Mutating a nanobody against a Lautropia COG1430 protein

How can a binder fit a surface that mixes aromatic rings, exposed backbone and charges of both signs? Covering the rings sheds water favorably, but any polar group buried along the way needs a new partner. That is the problem posed by this site on a putative ACR protein of the COG1430 family from Lautropia.

Target sequence: MAAPAPAGLADGGTHWARGWRRAQGASIRMASLLLVAGTSLAGIQPAQATPPYRMPVVELEAGGQRIDAELARTEPERERGLMHRTVMPENHGMLFVFEQPAQYCFWMRNTLIPLTVAFLDEDGKVADLADMQPRDERSHCPSRPVRHALEMNQGWFDAHGVKVGDVVKGLETVPNGEPKP

Starting nanobody (VHH) sequence: EVQLLESGGGEVQPGGSLRLSCAASGFTFSSYYMSWYRQAPGKQREWVSTINRSGNPVYAESVKGRFTISRDNAKNTLYLQMSSLRAEDTAVYYCAKLRGRRWWTMNSRSSVDYWGQGTLVTVKP

The two are predicted to dock like this:
Amino acid sequence: MAAPAPAGLADGGTHWARGWRRAQGASIRMASLLLVAGTSLAGIQPAQATPPYRMPVVELEAGGQRIDAELARTEPERERGLMHRTVMPENHGMLFVFEQPAQYCFWMRNTLIPLTVAFLDEDGKVADLADMQPRDERSHCPSRPVRHALEMNQGWFDAHGVKVGDVVKGLETVPNGEPKP
Amino acid sequence: EVQLLESGGGEVQPGGSLRLSCAASGFTFSSYYMSWYRQAPGKQREWVSTINRSGNPVYAESVKGRFTISRDNAKNTLYLQMSSLRAEDTAVYYCAKLRGRRWWTMNSRSSVDYWGQGTLVTVKP
């Protein structure tokens, strides 16, 4: 693969997110993707006819894997989270970013895919992990105040050997959450 | 239109008990997490307890074992049963409706959508 490994983090992981890496399209089926990509590029692809709202994406790294995380920094973004999503690519996730440390308890109201939340301390170290089931409103709370919570498909952290105490890299370039009054 | 109306406050001796109520209107009560907060004179409003839609509670460490939060969704009413009251429990107690999105905050007010007017609890020395 020509894409450079973490080249001193100078690229911040955004270069692999540029247009050649259509993770959504690539994760379907090779044959289906080729057919859709070819036909759609020829003229019919309704580019972003989907909701106009697109979150910024940040590259993180954990367990030797690059993570393509949508960034939820504003109040509306954090309030929506991953609600109503029916699928998420394997290495795709969402990073919730809050302005102030607190014990943010998460639940799965209107959330349709199984997720695991990792609560991260200021150094990106996983403080807590919790599996969360679709639509289940039991609260999952960090053991101490945090400003970052990373949601991935359930099973992702376990599959890549990421445990409490391990570090999620890439947080140093993430802006703080929406300013407080 | 959202209204939260607390009642049941008053004076009580140390070790005594009180039951607070909060009558809710203007929203679908059964669809939201509800909380109690309190504010002692000169202090910041602090979290006491939160209850989810199904009645599962979480408590601040300072009240665990002494206070019981409950709700009656048919009557749109939130309750706080307080027992073994101490002087440090003296405060105005507030009913709070939470936003009910993807998260709420323990030990913080940032998830509160609406507040009640409060009811005063005084524990005499």

All structures and binding outcomes here are computer predictions, not measurements. Residues are numbered sequentially along each chain, without an antibody numbering scheme. Each trial mutates the baseline, the best design so far.

Trial 1. What does Y33I do in CDR1?

Result: Predicted affinity rises. The binder's Tyr33 lies against target Trp107 and hydrogen-bonds to the backbone of target Glu137. Isoleucine keeps only the nonpolar contact, but binder Arg99 gains contacts with target Glu79 and Lys180, and binder Gly100 gains a backbone hydrogen bond to Trp107. The smaller side chain may let CDR3 settle more closely. Y33I joins the baseline.

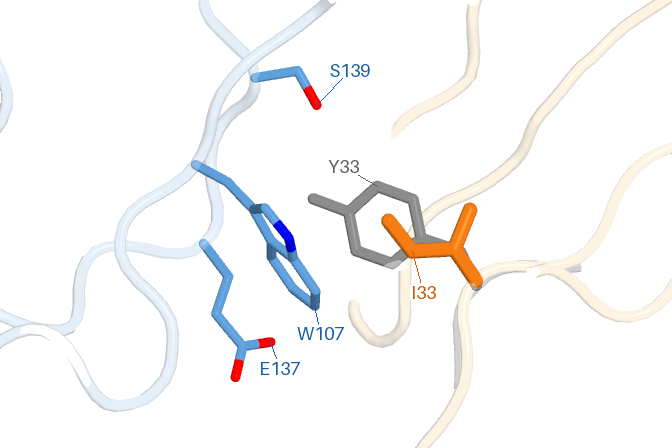
Y33I is shown with the old side chain gray, the new one orange, and target Trp107, Glu137 and Ser139 blue. These views use one predicted model apiece and draw its polar contacts as dashes; the discussion ignores those that don't recur across predictions.

Trial 2. How does V112F fare in CDR3?

Result: It ranks far worse. Binder Val112 makes a backbone hydrogen bond to target Lys180, whereas the variant cannot be placed reliably on the target. The bulky ring may disturb the loop.

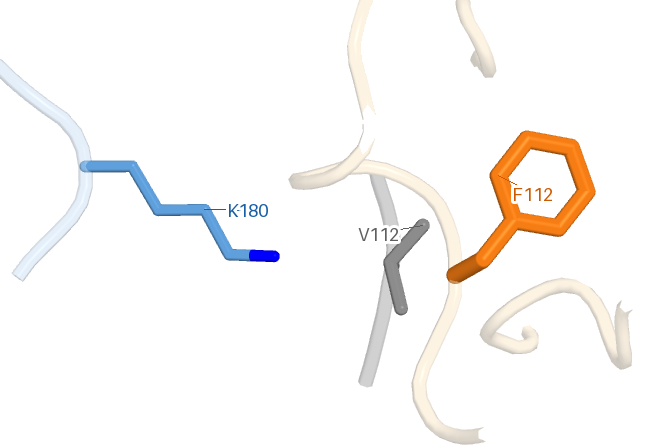
V112F is shown with target Lys180.

Trial 3. What about V112P at the same position?

Result: Predicted affinity falls sharply, leaving no dependable pose. Proline restricts the backbone that bonds to target Lys180. Since phenylalanine also fares badly, the loop may depend on valine's size and shape.

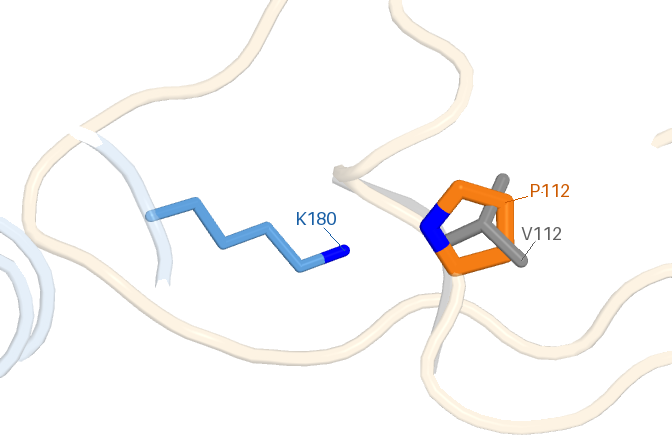
V112P is overlaid on the baseline pose beside target Lys180.

Trial 4. What follows from W103E in CDR3?

Result: The modelled interaction gets much weaker. Binder Trp103 nestles among target Arg78, Glu79, Phe98, Tyr104 and Phe106, and hydrogen-bonds to the Arg78 backbone. The variant has no trustworthy pose, plausibly because glutamate brings a charge to a largely aromatic pocket that it cannot fill.

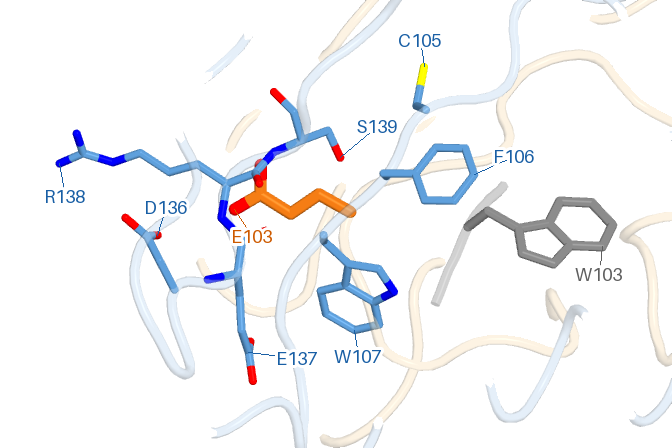
W103E is overlaid on the baseline pose, with target residues including Cys105, Phe106 and Trp107.

Trial 5. How does R53G in CDR2 compare?

Result: It is inferior by the score. Binder Arg53 forms a salt bridge with target Glu137, despite lying near the like charge of target Arg109. Glycine only grazes target Trp107 and Glu137, and binder Gly100 loses its bond to Trp107. New contacts from binder Asn52 to Trp107 and binder Ser54 to Glu137 apparently do not compensate.

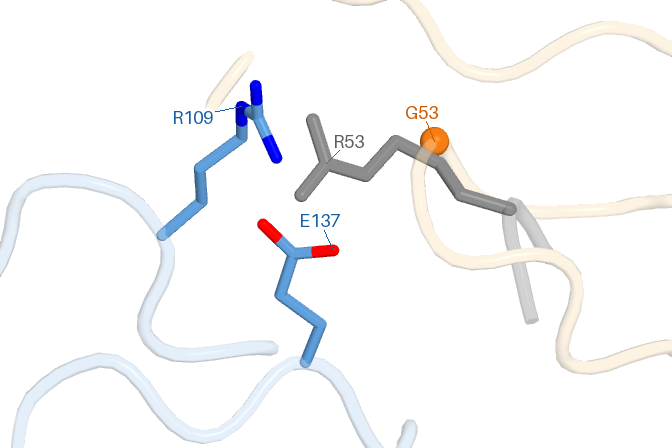
R53G is shown with target Arg109 and Glu137.

Trial 6. What does W104Y do in CDR3?

Result: Predicted affinity falls steeply. Binder Trp104 pairs backbone to backbone with target Cys105, rests against Cys105 and Ser139, and hydrogen-bonds to that serine. Tyrosine yields no reliable complex, suggesting that an aromatic ring alone is not enough.

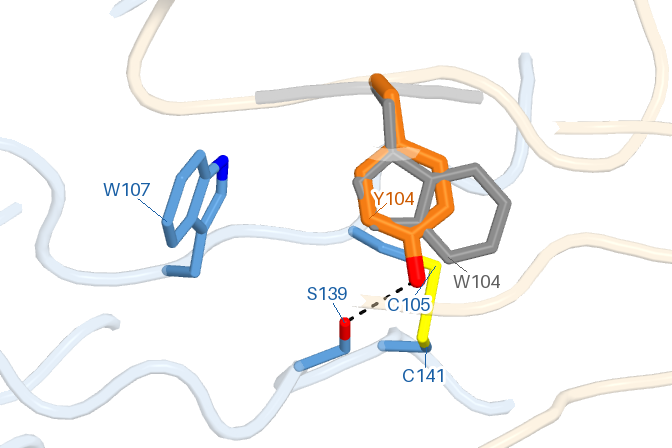
W104Y is shown with target Cys105, Trp107, Ser139 and Cys141.

Trial 7. How does W104E fare?

Result: It ranks far worse, and its placement is uncertain. Glutamate can accept hydrogen bonds, but it lacks the broad face that tryptophan lays over target Cys105 and Ser139, and its charge is probably costly to bury.

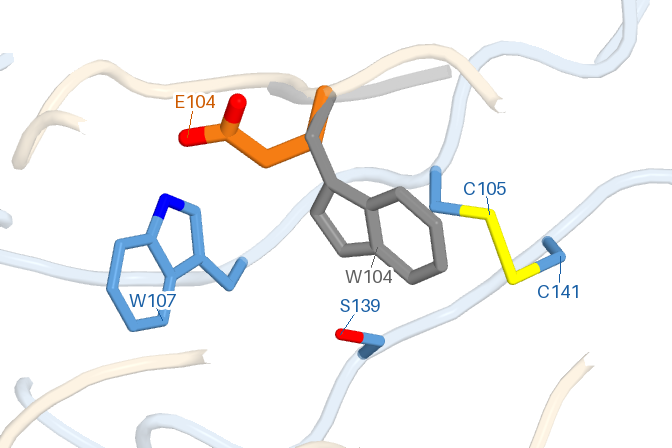
W104E appears beside target Cys105, Trp107, Ser139 and Cys141.

Trial 8. What happens with W104M?

Result: The modelled interaction gets far weaker, with no convincing pose. Methionine is nonpolar but slender and flexible, so hydrophobicity alone seems unable to replace the flat indole against target Cys105.

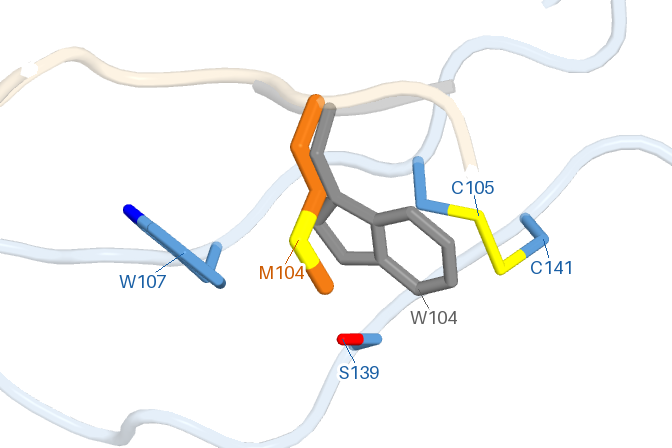
Target Cys105, Trp107, Ser139 and Cys141 are drawn with W104M.

Trial 9. What is the effect of R102V in CDR3?

Result: It is far inferior by the score. Binder Arg102 leans on target Met83, hydrogen-bonds to target Thr111 and the Trp107 backbone, and forms a salt bridge with target Glu151. Short, uncharged valine cannot supply those polar side-chain contacts, which may explain why no dependable complex emerges.

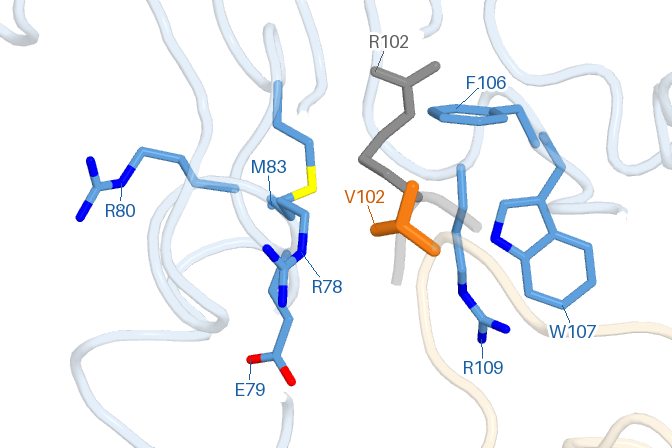
R102V is shown with target residues including Met83, Phe106 and Trp107.

Trial 10. How does W104K compare?

Result: Predicted affinity falls greatly, and the pose is unresolved. Like tryptophan, lysine could donate a hydrogen bond to target Ser139, but it is charged and has no ring. Together, the replacements suggest that this position needs the indole's combination of size, flatness and hydrogen bonding.

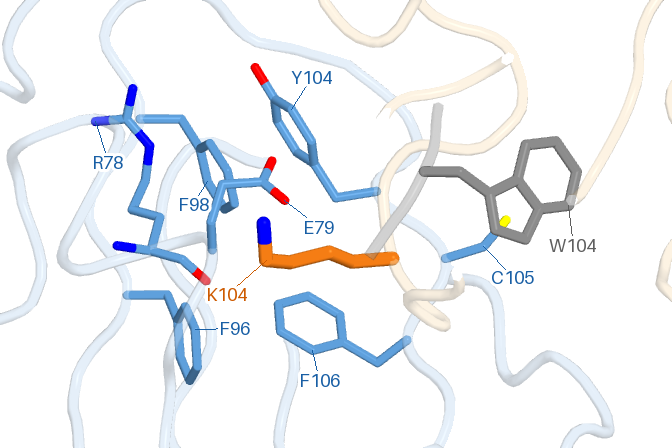
W104K is overlaid on the baseline pose, with target residues including Tyr104, Cys105 and Phe106.

Trial 11. What does M106I do in CDR3?

Result: It ranks far worse. Like methionine, isoleucine pairs with the backbone of target Gln103 and touches target Gln103, Cys105 and Cys141, so the local contacts do not explain the drop. Elsewhere, binder Arg99 loses its packing and salt bridge with target Glu79, and binder Gly100 loses its bond to target Trp107. The branched side chain may shift the loop.

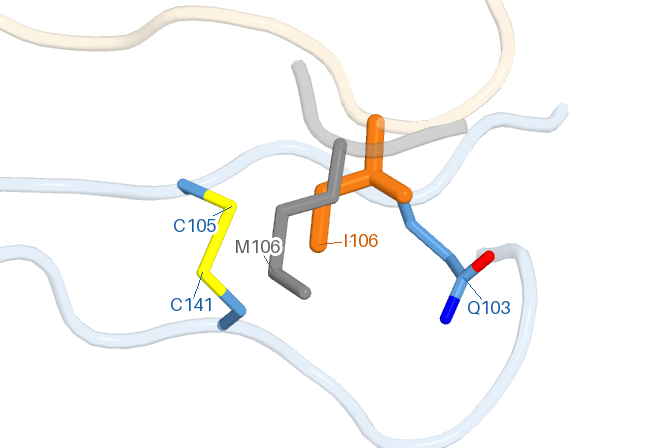
M106I is shown with target Gln103, Cys105 and Cys141, the old binder overlaid on the new pose.

Trial 12. What about M106Q?

Result: The modelled interaction gets much weaker, without a reliable placement. Glutamine is unbranched and close to methionine in length, but its polar amide probably suits target Cys105 and Cys141 less well than a thioether does.

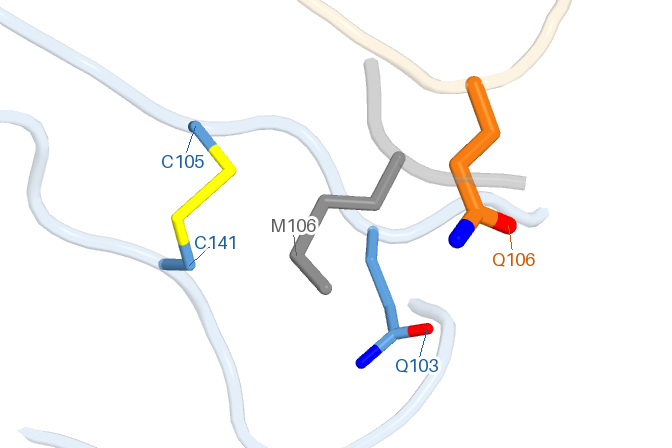
M106Q is overlaid on the baseline pose beside target Gln103, Cys105 and Cys141.

Trial 13. What follows from G100V in CDR3?

Result: Predicted affinity falls sharply. Binder Gly100 makes a backbone hydrogen bond to target Trp107, while the valine variant finds no convincing pose. The loop may need glycine's small size or backbone freedom here.

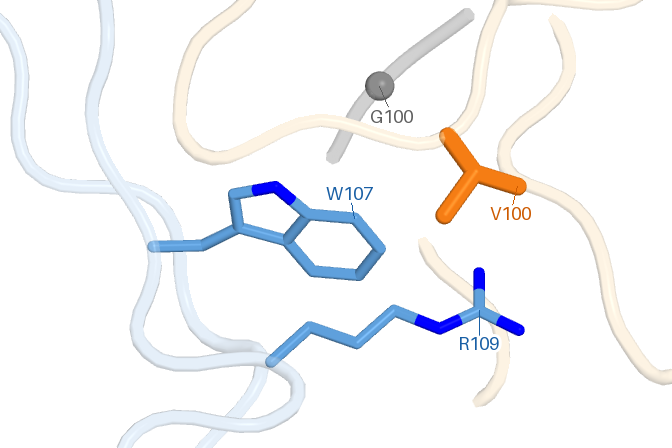
G100V is shown with target Trp107 and Arg109.

Trial 14. How does I33A fare in CDR1?

Result: It is far inferior by the score. Alanine still touches target Trp107, as binder Asn52 now does, but probably covers less of the ring than isoleucine. CDR3 also rearranges: binder Arg99 loses salt bridges to target Glu75 and Glu79, while binder Arg101 pairs with Glu75 and approaches the like charge of target Lys180. Ile33 stays in the baseline.

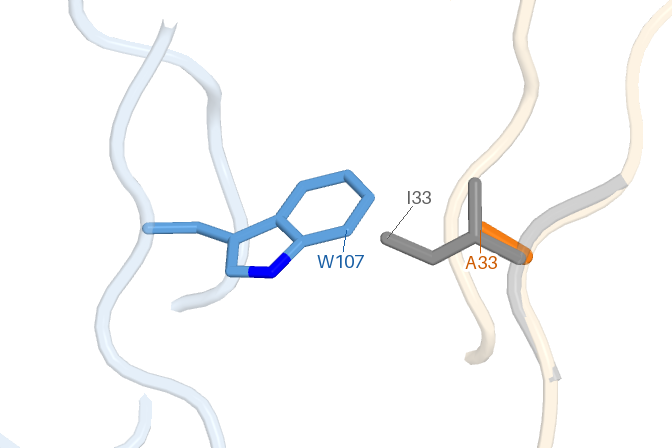
I33A is shown with target Trp107, the old binder overlaid on the new pose.

Trial 15. What happens with T105I in CDR3?

Result: It ranks much worse. Binder Thr105 sits against target Tyr104, and the variant cannot be positioned with confidence. Isoleucine keeps the branching but adds bulk and removes a hydroxyl, and either change could be responsible.

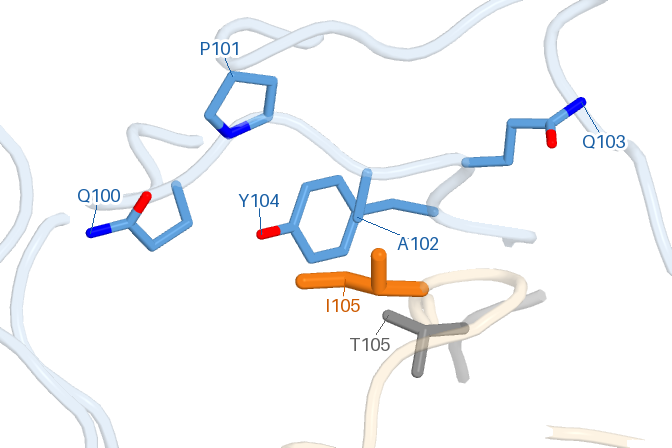
T105I is overlaid on the baseline pose, with target residues including Ala102, Gln103 and Tyr104.

Trial 16. What does N56D do in CDR2?

Result: The modelled interaction gets much stronger. Binder Asn56 has no lasting target contact, whereas the similarly sized aspartate rests against target Arg138 and forms a salt bridge with it. This charge pairing probably drives the gain, which comes even though binder Arg99 lets go of target Glu79 and binder Gly100 loses its bond to target Trp107. N56D joins Y33I in the baseline.

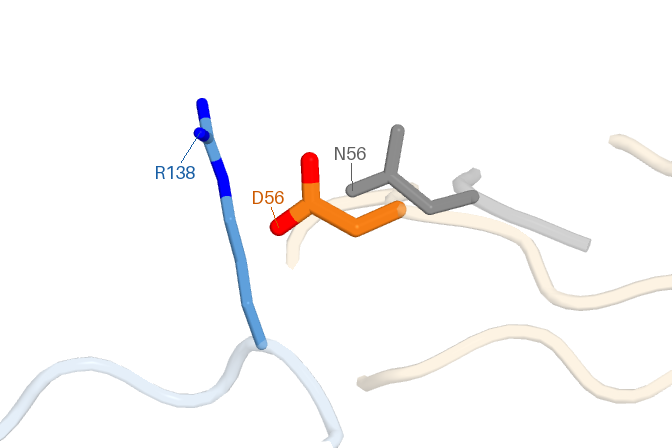
N56D is shown with target Arg138.

Trial 17. How does R109P in the binder's CDR3 compare?

Result: Predicted affinity rises. Neither arginine nor proline holds a steady target contact here. Binder Ser31 loses its backbone hydrogen bond to target Arg109, and binder Asp56 loses its packing against target Arg138, so the contacts do not explain the gain. Proline may stiffen the loop in a useful shape. R109P is kept.

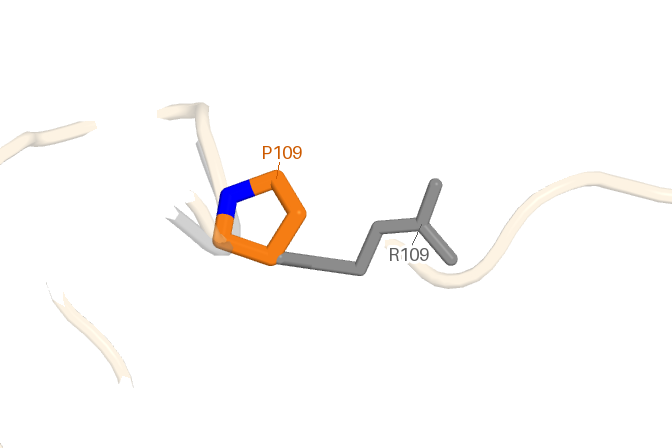
R109P is shown with no target residue near enough to draw.

The best design carries Y33I+N56D+R109P and ranks far better than the start, with a confidently predicted interface.

Final sequence: EVQLLESGGGEVQPGGSLRLSCAASGFTFSSYIMSWYRQAPGKQREWVSTINRSGDPVYAESVKGRFTISRDNAKNTLYLQMSSLRAEDTAVYYCAKLRGRRWWTMNSPSSVDYWGQGTLVTVKP

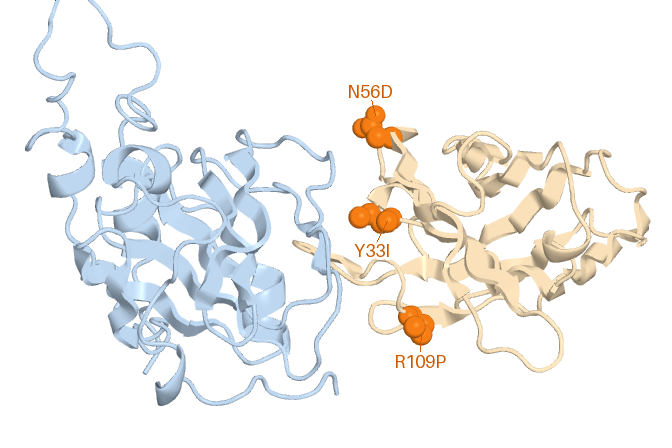
The whole final complex shows the target in pale blue, the binder in pale orange and the side chains changed from the start as orange spheres.

For this target, the predictions favor a CDR3 stretch that pairs its backbone with target Gln103, Cys105 and Trp107. Along it, the binder uses a long, positive Arg102 to reach target Glu151, Trp103 to fill the aromatic pocket, and Trp104 to cover target Cys105 and Ser139. A small Thr105 and an unbranched, nonpolar Met106 complete the binder's central contacts.

Around that core, the predictions favor a medium-sized nonpolar side chain at binder position 33 against target Trp107, arginine at 53 for target Glu137, and aspartate at 56 near target Arg138. They also favor binder Gly100, Pro109 and Val112, possibly for loop shape. They argue against replacing either central tryptophan, stripping the side chain at 33 or 53, shortening Arg102, adding bulk at 100, 105 or 112, and putting a branched or polar side chain at 106.